# Substitutions in a minibinder against L-threonylcarbamoyladenylate synthase

The target was a bacterial L-threonylcarbamoyladenylate synthase.

Target sequence: MANNHLITEILKAGKVILYPTDTVWGLGCDATNPEAVAKIFQIKQRSESKSLIILVSDTEMLQHYVTDIPPKVLAYLQTLQEPTTIIYSHPLHLAKNVIAADNTVAIRVVQDTFCQQMIADFGKPIVSTSANISGEPTPLYYQLINPQIIAQCDYVVPYRQDDTQIKNPSRLIRFDTDGEIQILR

Starting binder: SDEELEEIKEILEEQLPIALEAFLEAGGKGKEFLKKVIYNLQKAIQKIEEMLSEGNEDYRRYDI

The predicted pose of the binder on its target:
Amino acid sequence: MANNHLITEILKAGKVILYPTDTVWGLGCDATNPEAVAKIFQIKQRSESKSLIILVSDTEMLQHYVTDIPPKVLAYLQTLQEPTTIIYSHPLHLAKNVIAADNTVAIRVVQDTFCQQMIADFGKPIVSTSANISGEPTPLYYQLINPQIIAQCDYVVPYRQDDTQIKNPSRLIRFDTDGEIQILR
Amino acid sequence: SDEELEEIKEILEEQLPIALEAFLEAGGKGKEFLKKVIYNLQKAIQKIEEMLSEGNEDYRRYDI
Repeated sequence: MANNHLITEILKAGKVILYPTDTVWGLGCDATNPEAVAKIFQIKQRSESKSLIILVSDTEMLQHYVTDIPPKVLAYLQTLQEPTTIIYSHPLHLAKNVIAADNTVAIRVVQDTFCQQMIADFGKPIVSTSANISGEPTPLYYQLINPQIIAQCDYVVPYRQDDTQIKNPSRLIRFDTDGEIQILR
Repeated sequence: SDEELEEIKEILEEQLPIALEAFLEAGGKGKEFLKKVIYNLQKAIQKIEEMLSEGNEDYRRYDI
């Protein structure tokens, strides 16, 4: 509770956090704040032409930021047993630099209890991207994160820094024009 | 060939957890050396994944 209050204040200030997720540790910020998102791109030395993922706490939050989600997709989300990122059309209310050139956005409804509570307390979507310079390997756990990345974060979440469990990357899924789910990864 | 690349990737992926486990137990200069080993294993796997995903913009576009 106290940690989530501090995290919420940092996110509201347009600042950058380093936090554990249901996959790898992520760099995060308010996904509705384009200046905060730009800071993430700067830290990663990543072109804004490359997209980021956003995390939401649940399907209720998801529906505030994406319109016209087919009921079939909402039902599919209820069946998930592993981290899954879906590419959605018709994004709303998000920073323009998290939206791809084809007007799509990649969103994961997190299954991790820590992330669910953190995002719910903040009340808005949070950016998620791996904690590495673009092109370098994704750090598999906290001890492998480059100290120069850590030094550029405004807050490093102290929770789960000793977790060395290797986790699979999230699945990546897209809808086709018939509303059918296409697995991309 | 893609099959050969998949086989090489599988070998590297088998070595990575061994190096990670050794890294957790190592100290001093050994730990720094193992960090470099892990980095190189991950770079090799990353390069193979890029070769296998040639033309797949969605895969290369998102951090996983």

All structures and outcomes here were computed from predicted interfaces, not measured.

## 1. R61K

R61K, in the binder's C-terminal loop, left predicted binding about unchanged. Arginine had hydrogen-bonded to target S51 and formed a salt bridge with D102, but lay near the like-charged R174. Lysine instead bonded through its backbone to target R46 and S51, apparently an even trade. The starting design remained the running best.

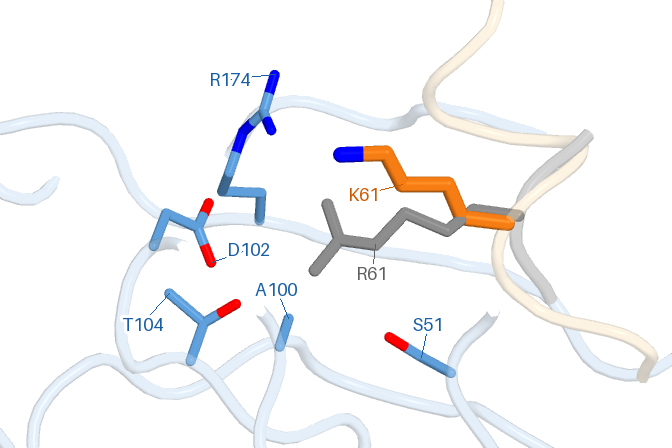
R61K near target S51, D102 and R174, with the old side chain gray, the new one orange and target residues blue. Throughout, dashed lines are the polar contacts of just the one model drawn; some don't hold up in repeat predictions, and the text doesn't count them.

## 2. R61E + I64Q

With R61E + I64Q, the modelled interface improved. E61 formed a salt bridge with target K50. The terminal isoleucine had only grazed the target, whereas glutamine hydrogen-bonded to T23, V24 and S128, and through its backbone to T23, R108 and S170. A polar terminus plausibly suited this site, though neither substitution was tested alone. This variant became the running best.

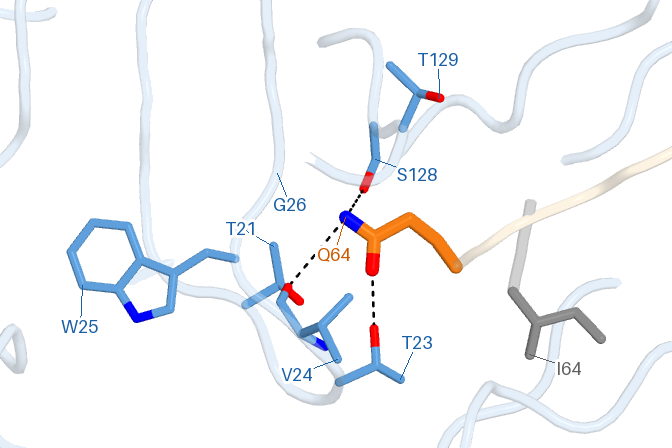
I64Q among target T23, V24, S128 and T129.

## 3. Q42A + Y62E

Q42A + Y62E was predicted to impair binding. In helix 2, alanine lost glutamine's hydrogen bond to the target T138 backbone. Loop residue Y62 had nestled against target S51, L52, I53, I87, A106 and L172; glutamate left this largely hydrophobic patch for R46, S130, S134 and G135. Either loss could have been responsible, and the pair was dropped.

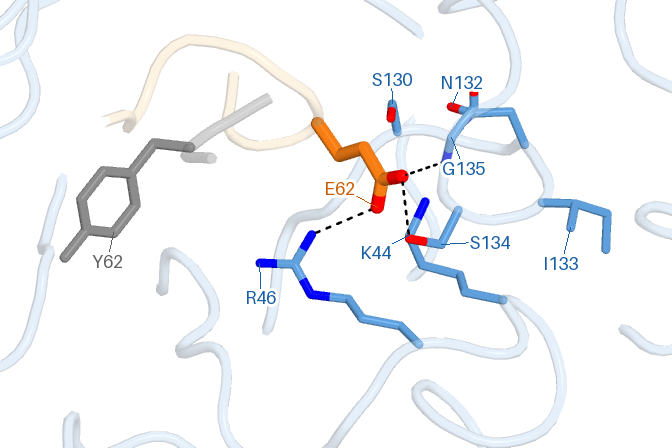
Y62E near target R46, S130, S134 and G135, with the old binder laid onto the new pose.

## 4. Q46E + D58E

Predicted binding was reduced by Q46E + D58E. Binder Q46, in helix 2, had hydrogen-bonded to the target G135 backbone, but glutamate only brushed P137 and T138. Position 58 made no lasting contact in either form. Losing the amide donor was a plausible but unisolated cause, and neither substitution was kept.

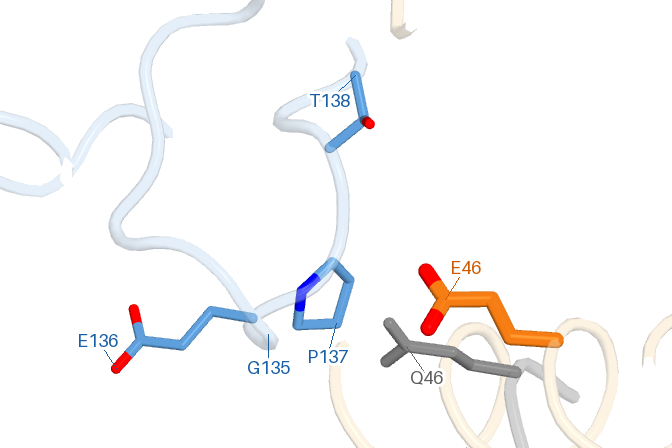
Q46E beside target G135 through T138.

## 5. R60D

R60D made no appreciable difference to predicted binding. Arginine had only skimmed target S51, I87 and D102, and aspartate only skimmed R185. This loop position seemed too loosely engaged for its charge to matter, and the running best stood.

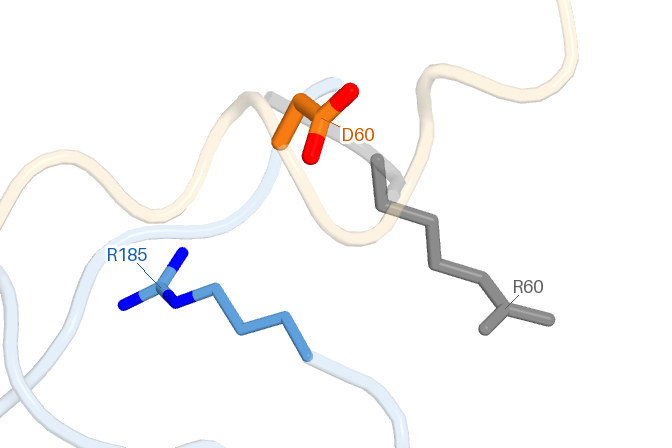
R60D near target R185, with the old binder laid onto the new pose.

## 6. K43Y

K43Y, in helix 2, was predicted to improve binding. Lysine had touched target P137 and hydrogen-bonded to the G135 backbone; tyrosine kept only the proline contact. Aromatic rings stack well against proline, which may have outweighed the lost bond. This variant became the running best.

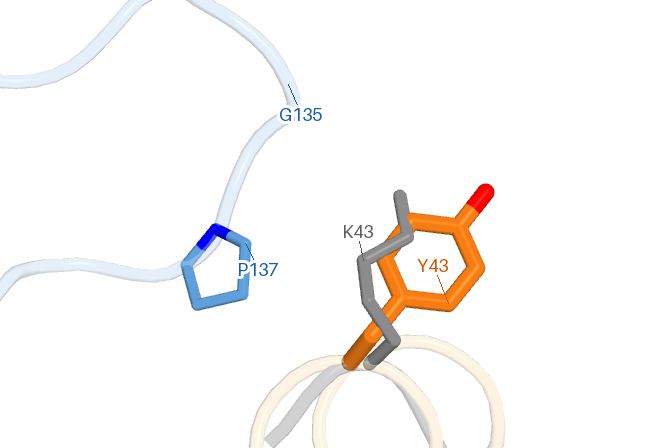
K43Y beside target G135 and P137.

## 7. L20E

The modelled interface deteriorated sharply with L20E. Leucine, in helix 1, had rested against target L140, Y141 and I166. The glutamate variant could not be placed reliably on the target, so its contacts were unknown. A charge in this hydrophobic patch was probably costly, and leucine stayed.

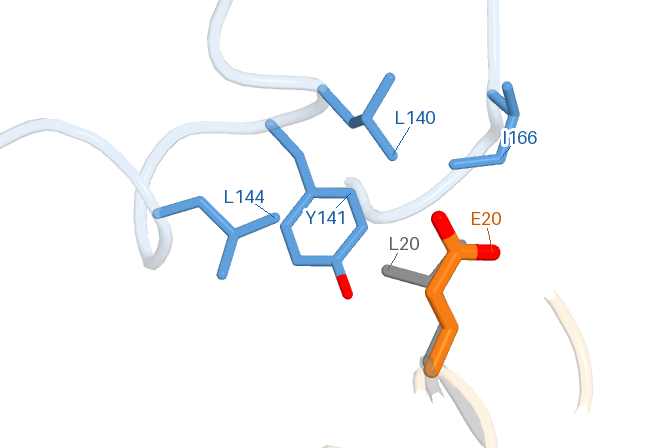
L20E with target L140, Y141, L144 and I166.

## 8. L24F

L24F greatly reduced predicted binding and was discarded. Both leucine and phenylalanine at this helix 1 position touched target T164, so the contacts did not explain the result. The larger, rigid ring may have fitted poorly.

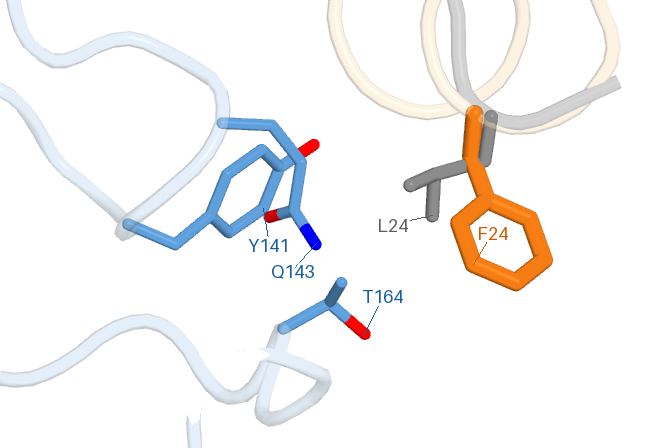
L24F near target Y141, Q143 and T164.

## 9. L16G

L16G was predicted to impair binding severely and was not kept. Leucine had made only marginal contact with target L140, and glycine made no steady contact. So small a loss hardly explained the outcome; leucine may instead have supported helix 1 or its packing within the binder.

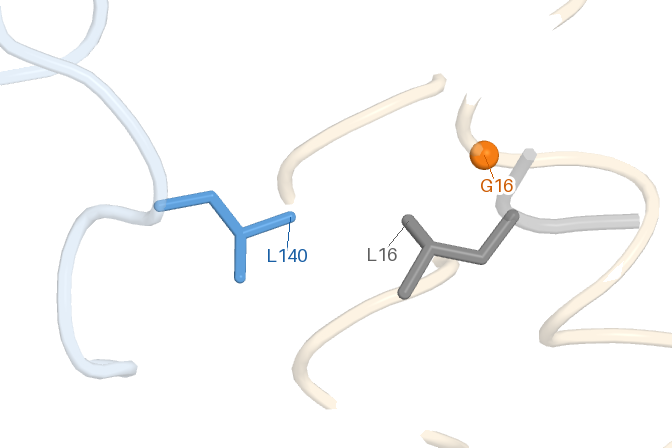
L16G near target L140.

## 10. Y59Q

Predicted binding was essentially unchanged by Y59Q. Tyrosine had lain against target L172 and L184, with a backbone hydrogen bond to R185, while glutamine only grazed K50. New contacts may have compensated: binder R60 reached target D102 and T104, and binder K35 reached L144. The running best kept tyrosine.

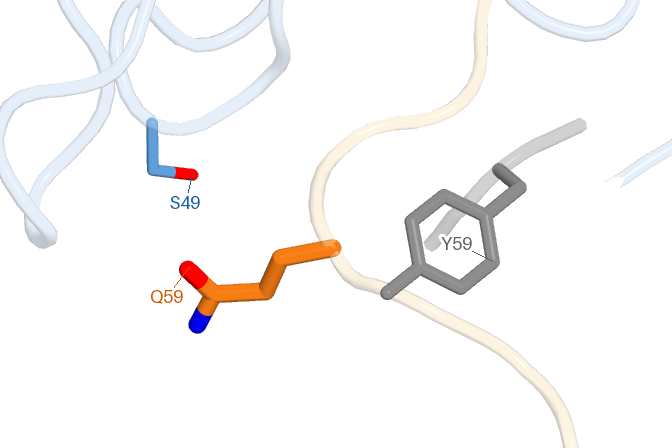
Y59Q near target S49, with the old binder laid onto the new pose.

## 11. F23W + Q64Y

With F23W + Q64Y, the modelled interface deteriorated. Tryptophan in helix 1 met the same target residues as phenylalanine: Y141, Q143 and L144. The terminal tyrosine lay against target T23, V24, T138, N168 and P169, but lost glutamine's hydrogen bonds to T23 and S128. Binder L20 and I38 also lost contact with target L140 and L144, respectively. Either bulkier residue could have contributed, and both were dropped.

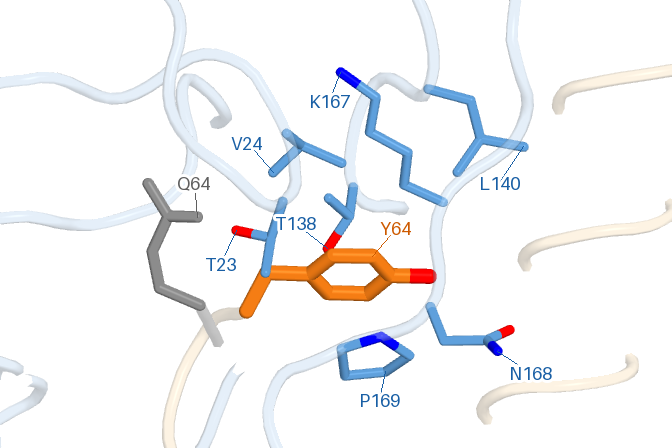
Q64Y among target T23, V24, T138, N168 and P169.

## 12. L16E

L16E caused a large fall in predicted binding and was discarded. Like leucine, glutamate scarcely reached target L140, but binder L20 lost contact with target I166, and binder Q42 lost its bond to T138. Together with L16G, this suggested that a hydrophobic side chain here held the helices in position.

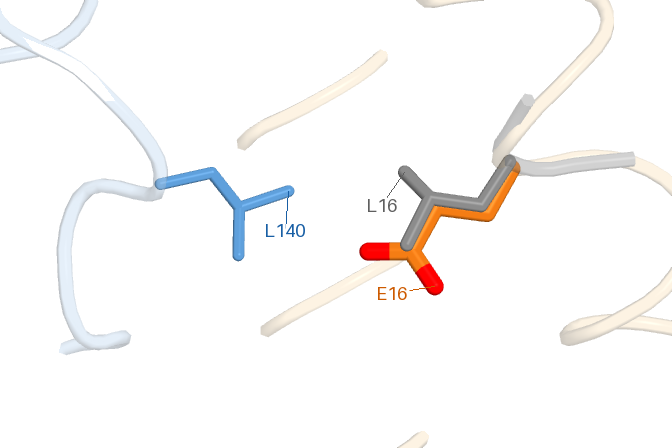
L16E near target L140.

## 13. D63E

D63E left the modelled interface about as favorable as before. Loop residue D63 had formed salt bridges with target K44 and R46 and hydrogen bonds with T129 and S130, whereas glutamate merely brushed S130 and T138. The contacts did not explain why this cost so little. The running best retained aspartate.

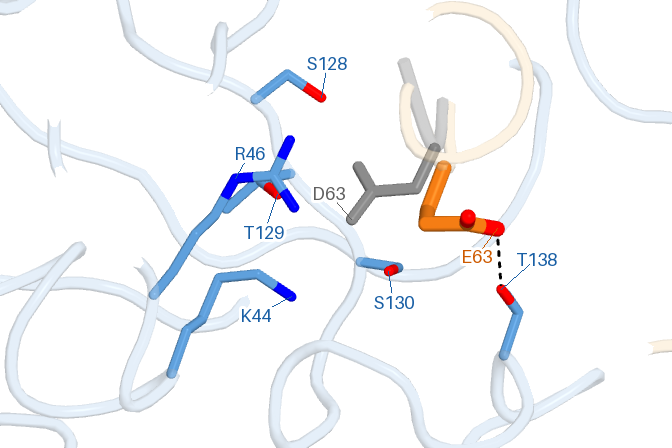
D63E near target K44, R46, T129, S130 and T138.

## 14. Y39W + E61Y

Predicted binding was improved by Y39W + E61Y. In helix 2, tryptophan kept tyrosine's contact with target P137 and extended it to E136. Y61 preserved the backbone hydrogen bond to target R46 and lay against R46, K50 and S51, where glutamate had covered only K50. Binder Y62 lost its hydrogen bond to target S51. Broader aromatic contact at either position may have supplied the gain, and the pair entered the running best.

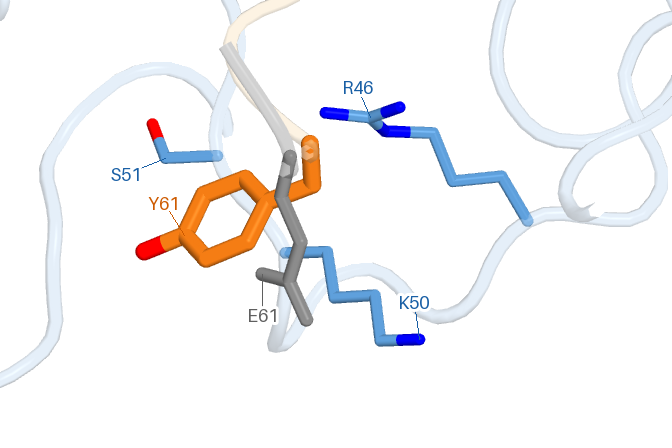
E61Y against target R46, K50 and S51.

## 15. Y59W + R60G

Y59W + R60G had little effect on predicted binding. Tryptophan covered target I87, L172 and L184 as tyrosine had, without the backbone hydrogen bond to R185. Glycine gave up only a faint contact with target R185. Both loop positions again appeared tolerant, and the running best stood.

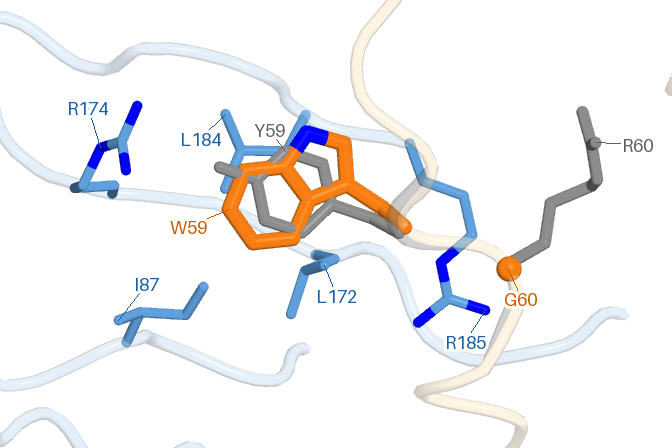
Y59W + R60G near target I87, L172, L184 and R185.

## 16. L20A + D63E

L20A + D63E was predicted to impair binding and was not carried forward. Alanine touched target Y141 and hydrogen-bonded to it through the backbone, but no longer reached L140. This time E63 kept the salt bridges to target K44 and R46, though it lost T129. Since D63E alone had been neutral in an earlier background, the smaller side chain at position 20 was the likelier cause.

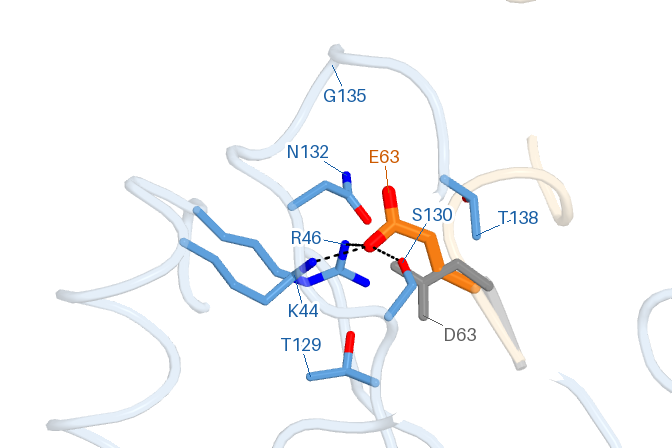
D63E near target K44, R46, T129 and S130.

## 17. L20Y + Y62I

The modelled interface deteriorated greatly with L20Y + Y62I. Y20 left target L140 and spread across Y141, Q143, L144 and T164, while binder F23 lost target Y141 and Q143, and binder L24 lost T164. The ring seemed to displace its neighbors. I62 kept target S51, I53 and L172 but lost L52 and A106. The effects could not be separated, and both substitutions were dropped.

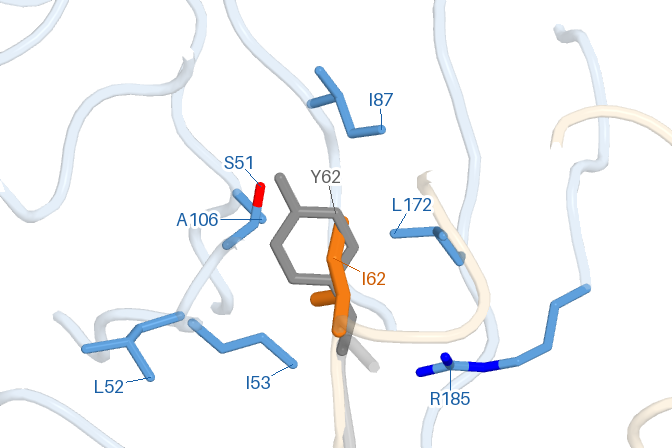
Y62I among target S51, L52, I53, A106 and L172.

## 18. F33Y

With F33Y, predicted binding stayed about level. Neither side chain at this helix 2 position made steady contact with the target, which probably explained the small effect. Binder K35 gained a hydrogen bond to the target Q143 backbone, but the running best was not replaced.

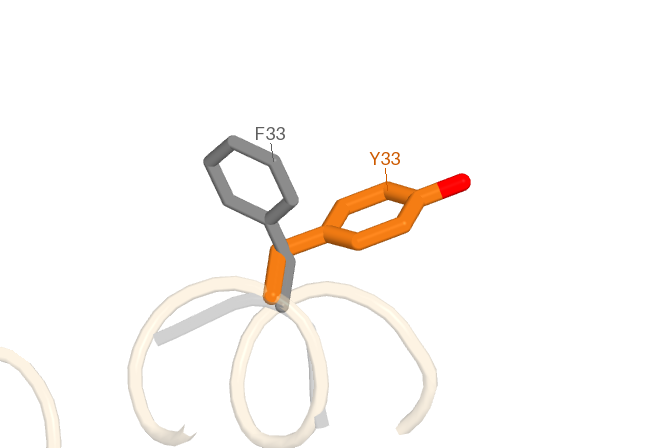
F33Y, with no target residue close enough to be drawn.

## What the predictions favored

Variant 14 was the best overall, differing from the start by Y39W + K43Y + R61Y + I64Q. Its predicted binding was greatly improved, and its interface was modelled with confidence.

Final binder: SDEELEEIKEILEEQLPIALEAFLEAGGKGKEFLKKVIWNLQYAIQKIEEMLSEGNEDYRYYDQ

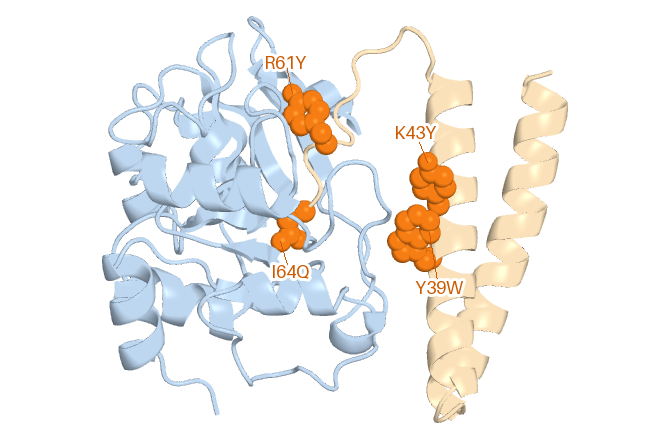
The final complex, with the target pale blue, the binder pale orange and side chains that differ from the start as orange spheres.

On the helices, the predictions favored hydrophobic binder residues L20, F23, L24 and I38 against the target surface formed by L140, Y141, Q143, L144 and T164. Leucine was also preferred at binder position 16, despite little direct contact. Aromatic rings at binder positions 39 and 43 suited target P137, with K43Y the only gain from a single substitution. Binder Q42 and Q46 supplied hydrogen bonds to the target backbone at T138 and G135.

In the C-terminal loop, the favored arrangement placed binder Y61 along target R46 and K50, and binder Y62 against L52, I53, A106 and L172. An acid at binder position 63 could pair with target K44 and R46, and binder Q64 hydrogen-bonded around T23 and S128. Support for positions 61, 62 and 64 came from paired substitutions, so their individual worth remained uncertain. Binder positions 33, 59 and 60 tolerated the changes tried.

The predictions argued most clearly against glycine or glutamate at binder position 16, glutamate at 20 and phenylalanine at 24. More tentatively, they disfavored shrinking or enlarging L20, replacing Y62, and giving up the glutamine side chains at 42, 46 and 64.